# A nanobody against the methyltransferase RsmD

This site asks a binder to cover exposed nonpolar side chains on β-strands while accommodating the charged and polar groups in the helices and loops around them. Burying the former is generally favorable, but stripping water from the latter carries a cost unless they find partners. The target is ribosomal RNA small subunit methyltransferase D from a gammaproteobacterium, and the binder is a nanobody. Every structure and change in binding here is computed, and none is confirmed by measurement.

Target: MSAMGGSMDKIIVLDLFSGSGALGLEALSRGASSAVFVEQDRGALSILRGNIELLGAWDKCMVVEDDVFHYLDGNREVFDLALADPPYGTSASVSLVSFFLQKPFARELWLEHRWGEELGTPDIARTRRYGDTALTTLAT

Starting nanobody: EVQLVESGGGLVQAGGSLRLFCAASGFLSDYRIAAWLRQAPGKRREWVALIQGNGSTYYADSVKDRFTISRDNAKNTVSLQMNSLKPEDTAIYFCARLGDDREFLWGQGTQVTVSS

Modelled complex:
Amino acid sequence: MSAMGGSMDKIIVLDLFSGSGALGLEALSRGASSAVFVEQDRGALSILRGNIELLGAWDKCMVVEDDVFHYLDGNREVFDLALADPPYGTSASVSLVSFFLQKPFARELWLEHRWGEELGTPDIARTRRYGDTALTTLAT
Amino acid sequence: EVQLVESGGGLVQAGGSLRLFCAASGFLSDYRIAAWLRQAPGKRREWVALIQGNGSTYYADSVKDRFTISRDNAKNTVSLQMNSLKPEDTAIYFCARLGDDREFLWGQGTQVTVSS
Repeated sequence: MSAMGGSMDKIIVLDLFSGSGALGLEALSRGASSAVFVEQDRGALSILRGNIELLGAWDKCMVVEDDVFHYLDGNREVFDLALADPPYGTSASVSLVSFFLQKPFARELWLEHRWGEELGTPDIARTRRYGDTALTTLAT
Repeated sequence: EVQLVESGGGLVQAGGSLRLFCAASGFLSDYRIAAWLRQAPGKRREWVALIQGNGSTYYADSVKDRFTISRDNAKNTVSLQMNSLKPEDTAIYFCARLGDDREFLWGQGTQVTVSS
């Protein structure tokens, strides 16, 4: 998905529900200075670490083995961009939007979800469709 | 330019303890991410422990309840207390801290060797 467009400015990125790290690693390839990845699944963490090693990106990455909402509750950084692709069929997307509105952890949140999914987003959110998926963005 | 230097590594018997220290050569903001990583021979690097701005801590499953990351802002240091050490904890341990320029700073590493 090319929603990121061209080159990103030097920024710090937060990749929530990281999985293989595809979103955060793509941001690094486009010029982000660093990325923090939050993932709790051991299988996904193994894949993520392998991808970071394969790309030689260790010096730009921090991997946090934790639940996303537990991490966010303790977070004091304001990231430039947060990226999230929560598992479909859970309340994680709705909960993440609610958390961001009350305690912004980034200047922008980019949330991938299924097209047509109701997130409870405010009118200021922007949603763009990409086939069967959508990208909803919120900014502070 | 700020540099990080790790210390406190060494040889220790299984069941023993070590405390690692990470000192910065200049000032860094107190409320930035700091972490310890390790790499054993032939293995991938592992994020061992992380501390956030409010003092919240996070640990790899392999070290939970045995390792404690802490920060001493007066001394500009981050430390890792390692208790109940096991041979599988043998590794080079690296300190990382988020710099004011949005880039992580890294130390050169300190060796920890746990003998049975």

Numbering runs sequentially along each chain, with no antibody scheme. All mutations are in the binder, and each trial is compared with the parent, the best design up to that point.

At the start, binder framework residues Trp47 and Trp106 lie against the target around Cys61 and Trp58, respectively. CDR1 reaches target Glu77, CDR2 covers target Tyr71, and CDR3 lies near target Ile12 and Ser34.

## CDR1 at target Glu77 and Met62

Trial 1 combines Arg32→Ser with Glu103→Trp in CDR3. Arg32 forms a salt bridge with target Glu77, while Glu103 only grazes target Ser33. The model predicts impaired binding. Ser32 hardly reaches the glutamate, and Trp103 hydrogen-bonds to target Ser33 and rests against target Lys60. The lost charge pair may outweigh these additions, though the two mutations cannot be separated.

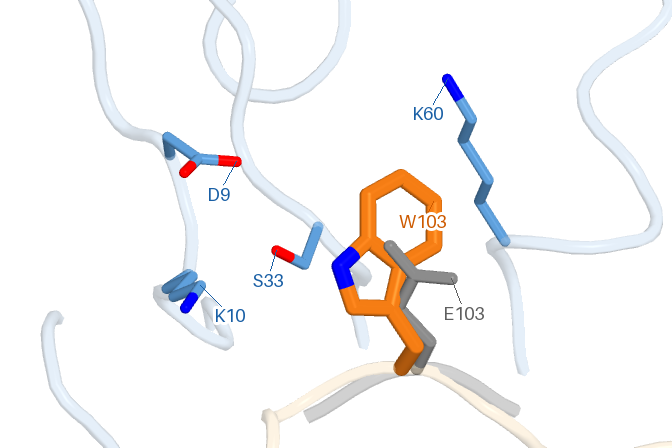
Glu103→Trp near target Ser33 and Lys60, with the old side chain gray, the new one orange and target residues blue. Throughout, dashed lines are the polar contacts of just the one model drawn; the discussion ignores those that don't recur across predictions.

Trial 2 makes Ile33→Leu and, in CDR2, Gly53→Ala. Ile33 packs against target Glu77, and Gly53 brushes target Arg76. Relative to the parent, the predicted outcome is a loss. Leu33 turns to target Val36 and Met62, and Ala53 meets the arginine, but binder Asn54 loses its hydrogen bond to the target Gly74 backbone. Either mutation might be displacing CDR2.

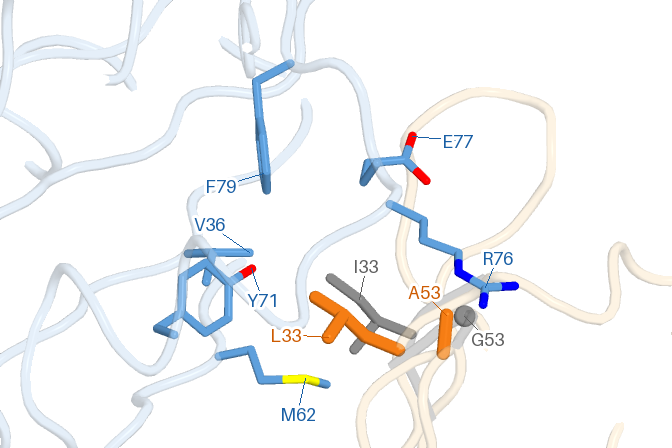
Ile33→Leu and Gly53→Ala with target Val36, Met62, Arg76 and Glu77.

Trial 3 is Ile33→Pro alone, again replacing the side chain beside target Glu77. Computed affinity falls far below the parent's. Pro33 touches target Met62, while binder Ala35 leaves that methionine and binder Trp47 loses its hydrogen bond to the target Cys61 backbone. Proline lacks an amide hydrogen and restricts the backbone, so it may distort the strand that supports these contacts.

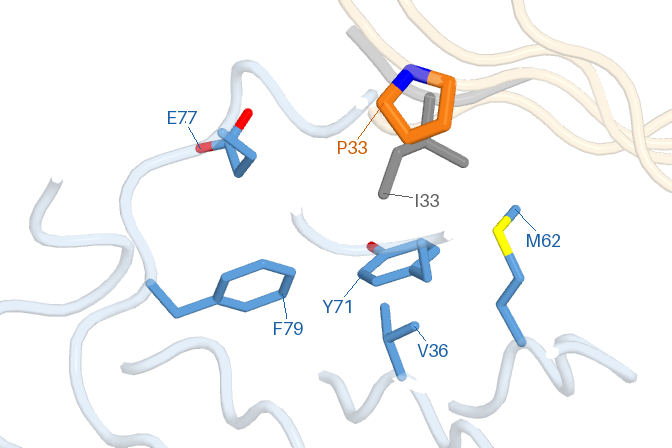
Ile33→Pro with target Val36, Met62 and Glu77.

Trial 4 pairs Ala35→Leu with Glu103→Asp. Ala35 sits against target Met62, and Glu103 is at the fringe of target Ser33. In the prediction, the pair seems to diminish affinity sharply. No reliable bound arrangement emerges, so there are no new contacts to read. Leucine may be too large for a space that alanine fills, but the aspartate could also contribute.

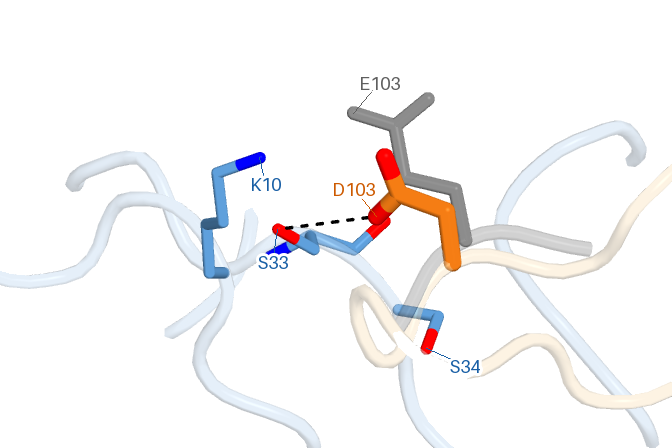
Glu103→Asp near target Lys10, Ser33 and Ser34.

## CDR3 at target Asp80 and CDR2 at target Asp66

Trial 5 tests Arg102→Tyr. The arginine lies on target Ile12, hydrogen-bonds through its backbone to target Ser34 and pairs with target Asp80, although the like-charged target Arg107 is close. The variant is predicted to be strongly affinity-lowering. Tyr102 keeps the isoleucine and serine contacts but cannot form the salt bridge, and binder Asn54 again loses its bond to target Gly74. The charge pair may matter in this parent, but so may the distant shift in CDR2.

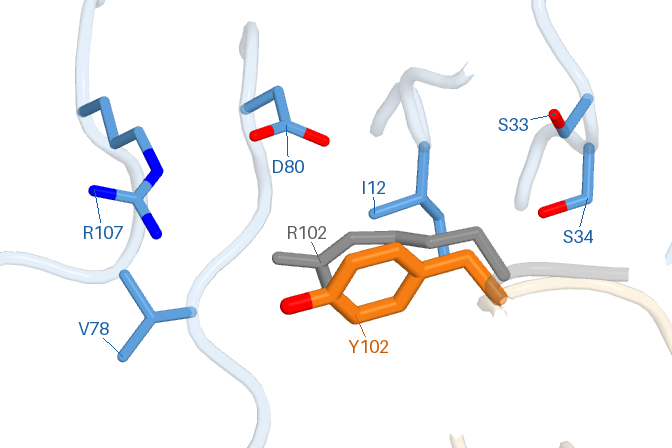
Arg102→Tyr with target Ile12, Ser34, Asp80 and Arg107.

Trial 6 combines Tyr58→Leu with Glu103→Arg. Tyr58 covers target Val64, Asp66, His70 and Tyr71 and hydrogen-bonds to the backbone of the last, whereas Glu103 scarcely meets target Ser33. The model predicts improved binding, and both mutations pass into the parent. Leu58 touches only target Asp66, Arg103 settles against the serine, and binder Asn54 gains a backbone-to-backbone bond with target Gly74. The smaller footprint at position 58 does not explain the gain. Reversing the charge at 103 may suit a site with several acidic groups, but neither mutation is isolated.

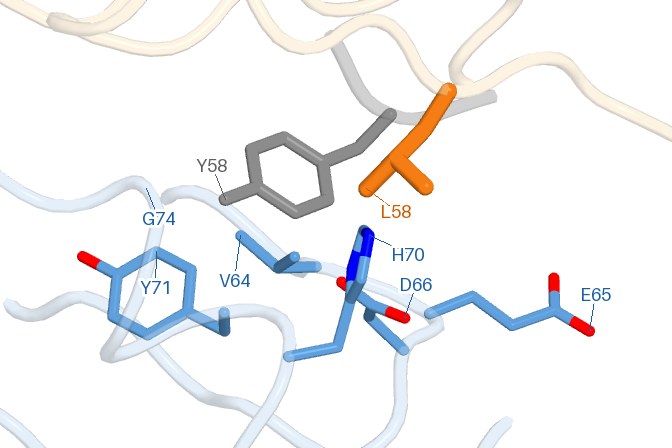
Tyr58→Leu with target Val64, Asp66, His70 and Tyr71.

Trial 7 makes Leu58→His, replacing a side chain whose only partner is target Asp66. Against the parent, the computed outcome is a gain, and His58 is carried forward. The histidine hydrogen-bonds to the aspartate and restores packing with target Val64, His70 and Tyr71. A compact polar ring probably suits this mixed patch because it can both cover surface and satisfy a carboxylate, which leucine cannot do.

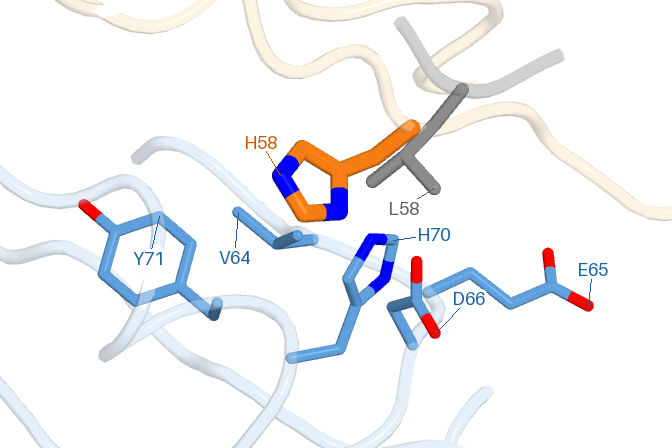
Leu58→His with target Val64, Asp66, His70 and Tyr71.

## The CDR1 face and its neighbors

Trial 8 joins Ile33→Tyr with Tyr59→Leu. In this parent, Ile33 only skims target Val36, Met62, Tyr71 and Glu77, and Tyr59 is marginally in touch with target Glu65. Predicted affinity is greatly diminished. Tyr33 hydrogen-bonds to target Tyr71 and Asn75 and reaches target Phe79, while Leu59 stays peripheral. Binder Arg102 loses a hydrogen bond that it makes in this parent to the target Val78 backbone, but the contacts offer little account of so large a drop.

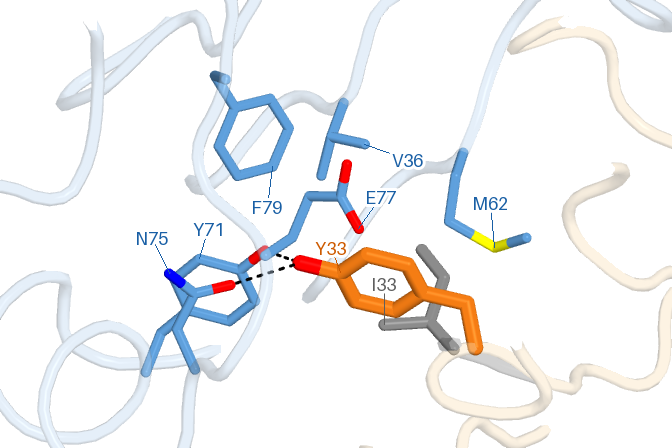
Ile33→Tyr with target Tyr71, Asn75, Glu77 and Phe79.

Trial 9 makes Tyr31→Ile and Ala35→Pro. Tyr31 lightly touches target Arg76 and Glu77, and Ala35 rests on target Met62. Together they seem to diminish modelled affinity. Ile31 finds no lasting partner, and Pro35 keeps the methionine contact, while binder His58 and Phe104 lose packing with target Asp66 and Lys60, respectively. Proline may strain the strand, although the removal of Tyr31 could matter too.

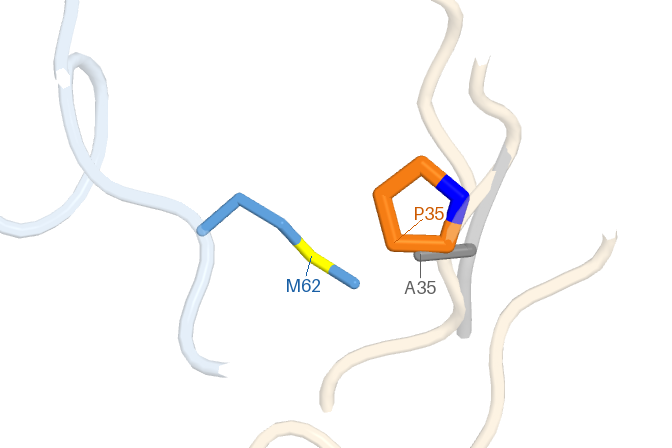
Ala35→Pro beside target Met62.

Trial 10 is Arg32→Lys, at the salt bridge with target Glu77. The variant is computed to be roughly affinity-preserving, and the parent keeps its arginine. Lys32 forms the same bridge, which suggests that a positive charge on a long side chain matters more here than the guanidinium group itself.

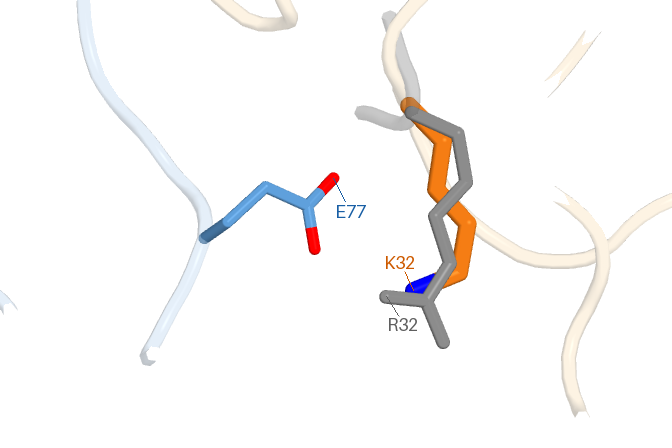
Arg32→Lys beside target Glu77.

## CDR2 and CDR3 across target Tyr71, Met62 and Ile12

Trial 11 combines Gln52→Arg with Arg103→Trp. Gln52 lies against target Tyr71 and Gly74 and hydrogen-bonds to the tyrosine's backbone, while Arg103 hydrogen-bonds to target Ser33. The model predicts severely impaired binding. It gives no dependable placement of the nanobody. Arginine may be too long for the glutamine's niche, but the loss of Arg103 is an equally open explanation.

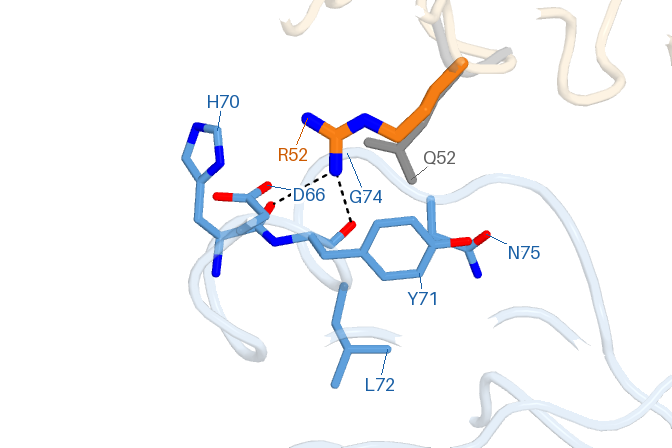
Gln52→Arg near target His70, Tyr71, Gly74 and Asn75.

Trial 12 makes Leu50→Tyr and Ala96→Val. Leu50 packs against target Met62, which Ala96 only just reaches. The predicted outcome is a large loss relative to the parent. Tyr50 extends to target Val64 and Tyr71 and hydrogen-bonds to target Asp66, and Val96 meets the methionine. However, binder Trp47 comes away from target Cys61, Met62 and Val63. The added bulk plausibly pushes this tryptophan off the central strand.

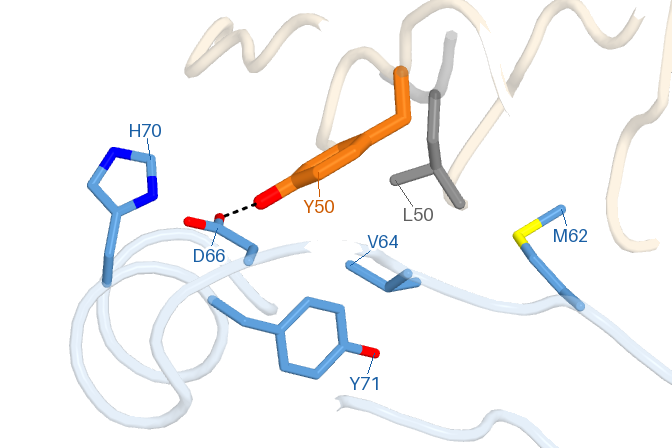
Leu50→Tyr with target Met62, Val64, Asp66 and Tyr71.

Trial 13 tests Leu98→Asn, where the leucine contacts target Ile12 and Glu77. Computed affinity is lower than the parent's. Asn98 holds no consistent contact, and binder Arg102 and Arg103 each lose an interaction. Although similar in size to leucine, the polar amide is probably a poor cover for the target's isoleucine.

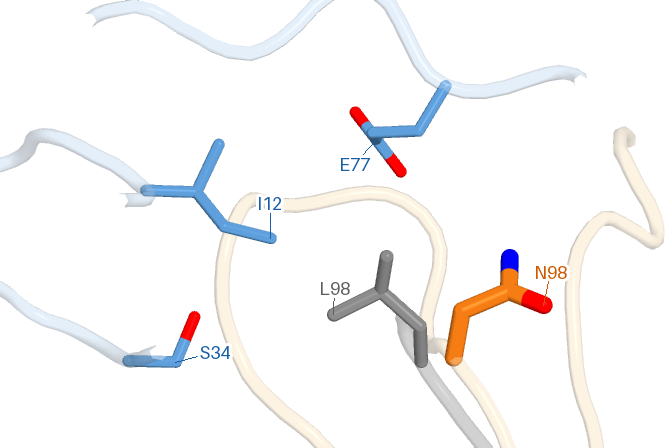
Leu98→Asn with target Ile12, Ser34 and Glu77.

Trial 14 pairs Asn54→Gly with Gly99→Thr. Asn54 lies against target Gly74 and Arg76, while Gly99 has no persistent partner. The pair seems to enhance predicted affinity, and both mutations join the parent. Gly54 only brushes the arginine, and Thr99 stays clear of the target. Elsewhere, binder Ile33, Arg102 and Trp106 gain packing with target Glu77, Ile11 and Met62, respectively, as a few other contacts lapse. The effect may be indirect, with glycine easing the CDR2 turn or threonine stiffening CDR3.

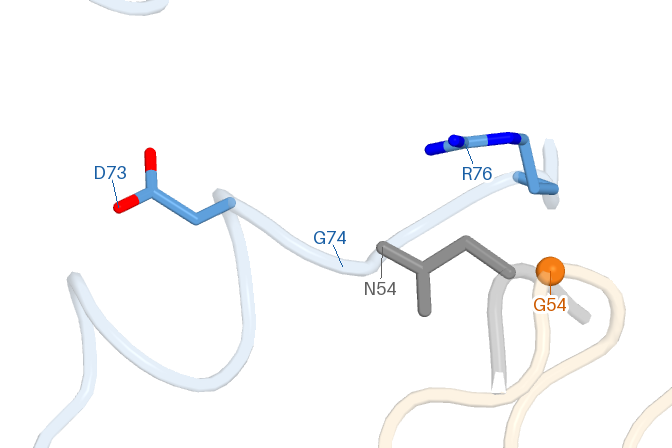
Asn54→Gly near target Gly74 and Arg76.

Trial 15 combines Leu50→Val with Arg102→Tyr. Leu50 contacts target Met62, and Arg102 now spans target Lys10, Ile11 and Ile12 while bonding to target Ser34 and Asp80. The variant is predicted to be about affinity-preserving, and the parent is unchanged. Val50 touches target Met62 and Val64, and Tyr102 keeps only the Ile12 and Ser34 contacts on the target. The salt bridge disappears as in trial 5, yet without the net penalty. Either valine compensates or the mutations acquired since then make the bridge less important.

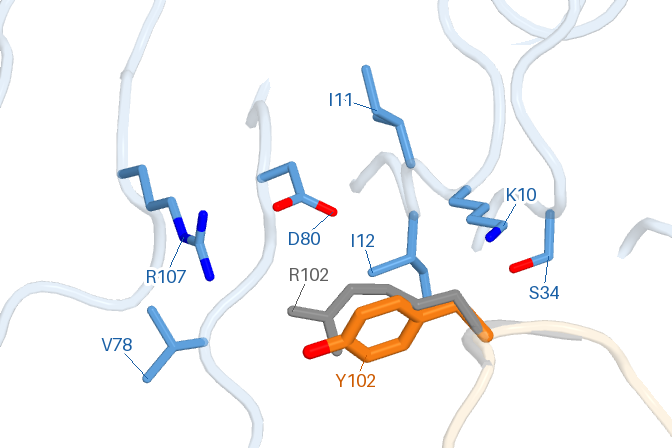
Arg102→Tyr with target Lys10, Ile11, Ile12, Ser34 and Asp80.

Trial 16 makes Ile33→Tyr alone, with the isoleucine now resting on target Glu77. The model predicts impaired binding. Tyr33 contacts target Val36, Glu77 and Phe79 and hydrogen-bonds to target Tyr71 and Asn75. Meanwhile, binder Gln52 loses its bond to the target Tyr71 backbone, and binder His58 leaves target His70. The ring's new contacts appear to come at the expense of CDR2.

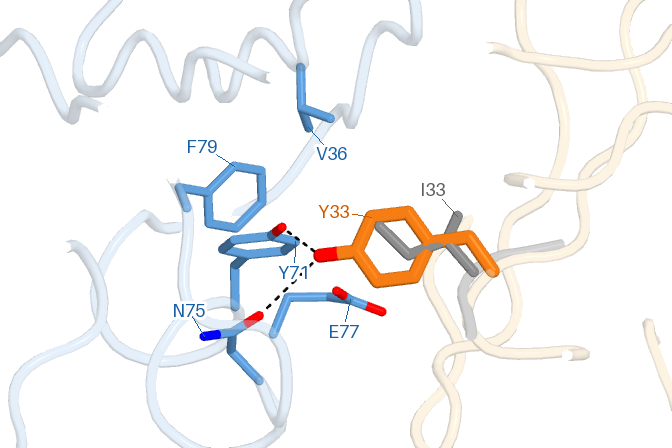
Ile33→Tyr with target Val36, Tyr71, Asn75, Glu77 and Phe79.

## The whole interface

The best design comes from trial 14 and differs from the start by Asn54→Gly, Tyr58→His, Gly99→Thr and Glu103→Arg. It is predicted to bind far better than the starting nanobody, and its interface is modelled with confidence.

Final nanobody: EVQLVESGGGLVQAGGSLRLFCAASGFLSDYRIAAWLRQAPGKRREWVALIQGGGSTHYADSVKDRFTISRDNAKNTVSLQMNSLKPEDTAIYFCARLTDDRRFLWGQGTQVTVSS

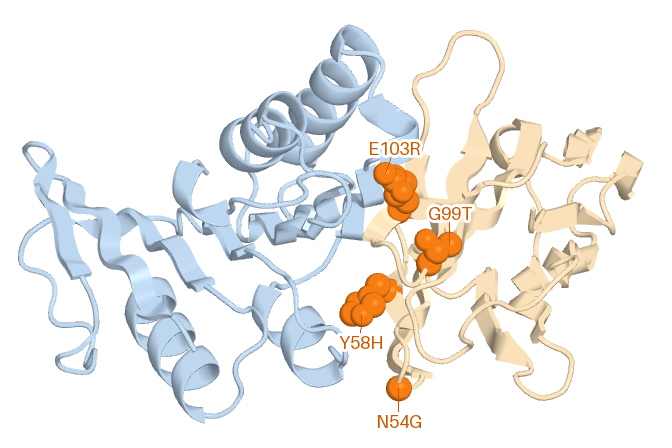
The final complex, with the target pale blue, the binder pale orange and the side chains that differ from the start as orange spheres.

The predictions favor a close nonpolar fit over target Met62, supplied by binder Ala35, Trp47, Leu50, Phe104 and Trp106. The two tryptophans also hydrogen-bond to the target backbone, though neither they nor Phe104 are varied here. Position 98 favors hydrophobic leucine over asparagine against target Ile12, and position 33 favors isoleucine over the alternatives tried.

Around this core, the models favor matched polar groups: arginine or lysine at 32 for target Glu77, histidine at 58 for target Asp66, and the retained Gln52 for the target Tyr71 backbone. Binder Arg102 pairs with target Asp80, although its value seems to depend on the rest of the design. Unmutated binder Arg45 and Asp61 add salt bridges to target Glu53 and Arg42, respectively. Gly54, Thr99 and Arg103 are supported only as members of pairs.

The predictions disfavor proline or tyrosine at 33 and, less certainly because the mutations come in pairs, proline at 35 and extra bulk at 35, 50 or 52. On this target, a side chain that adds contacts can still lower predicted affinity when its neighbors lose theirs.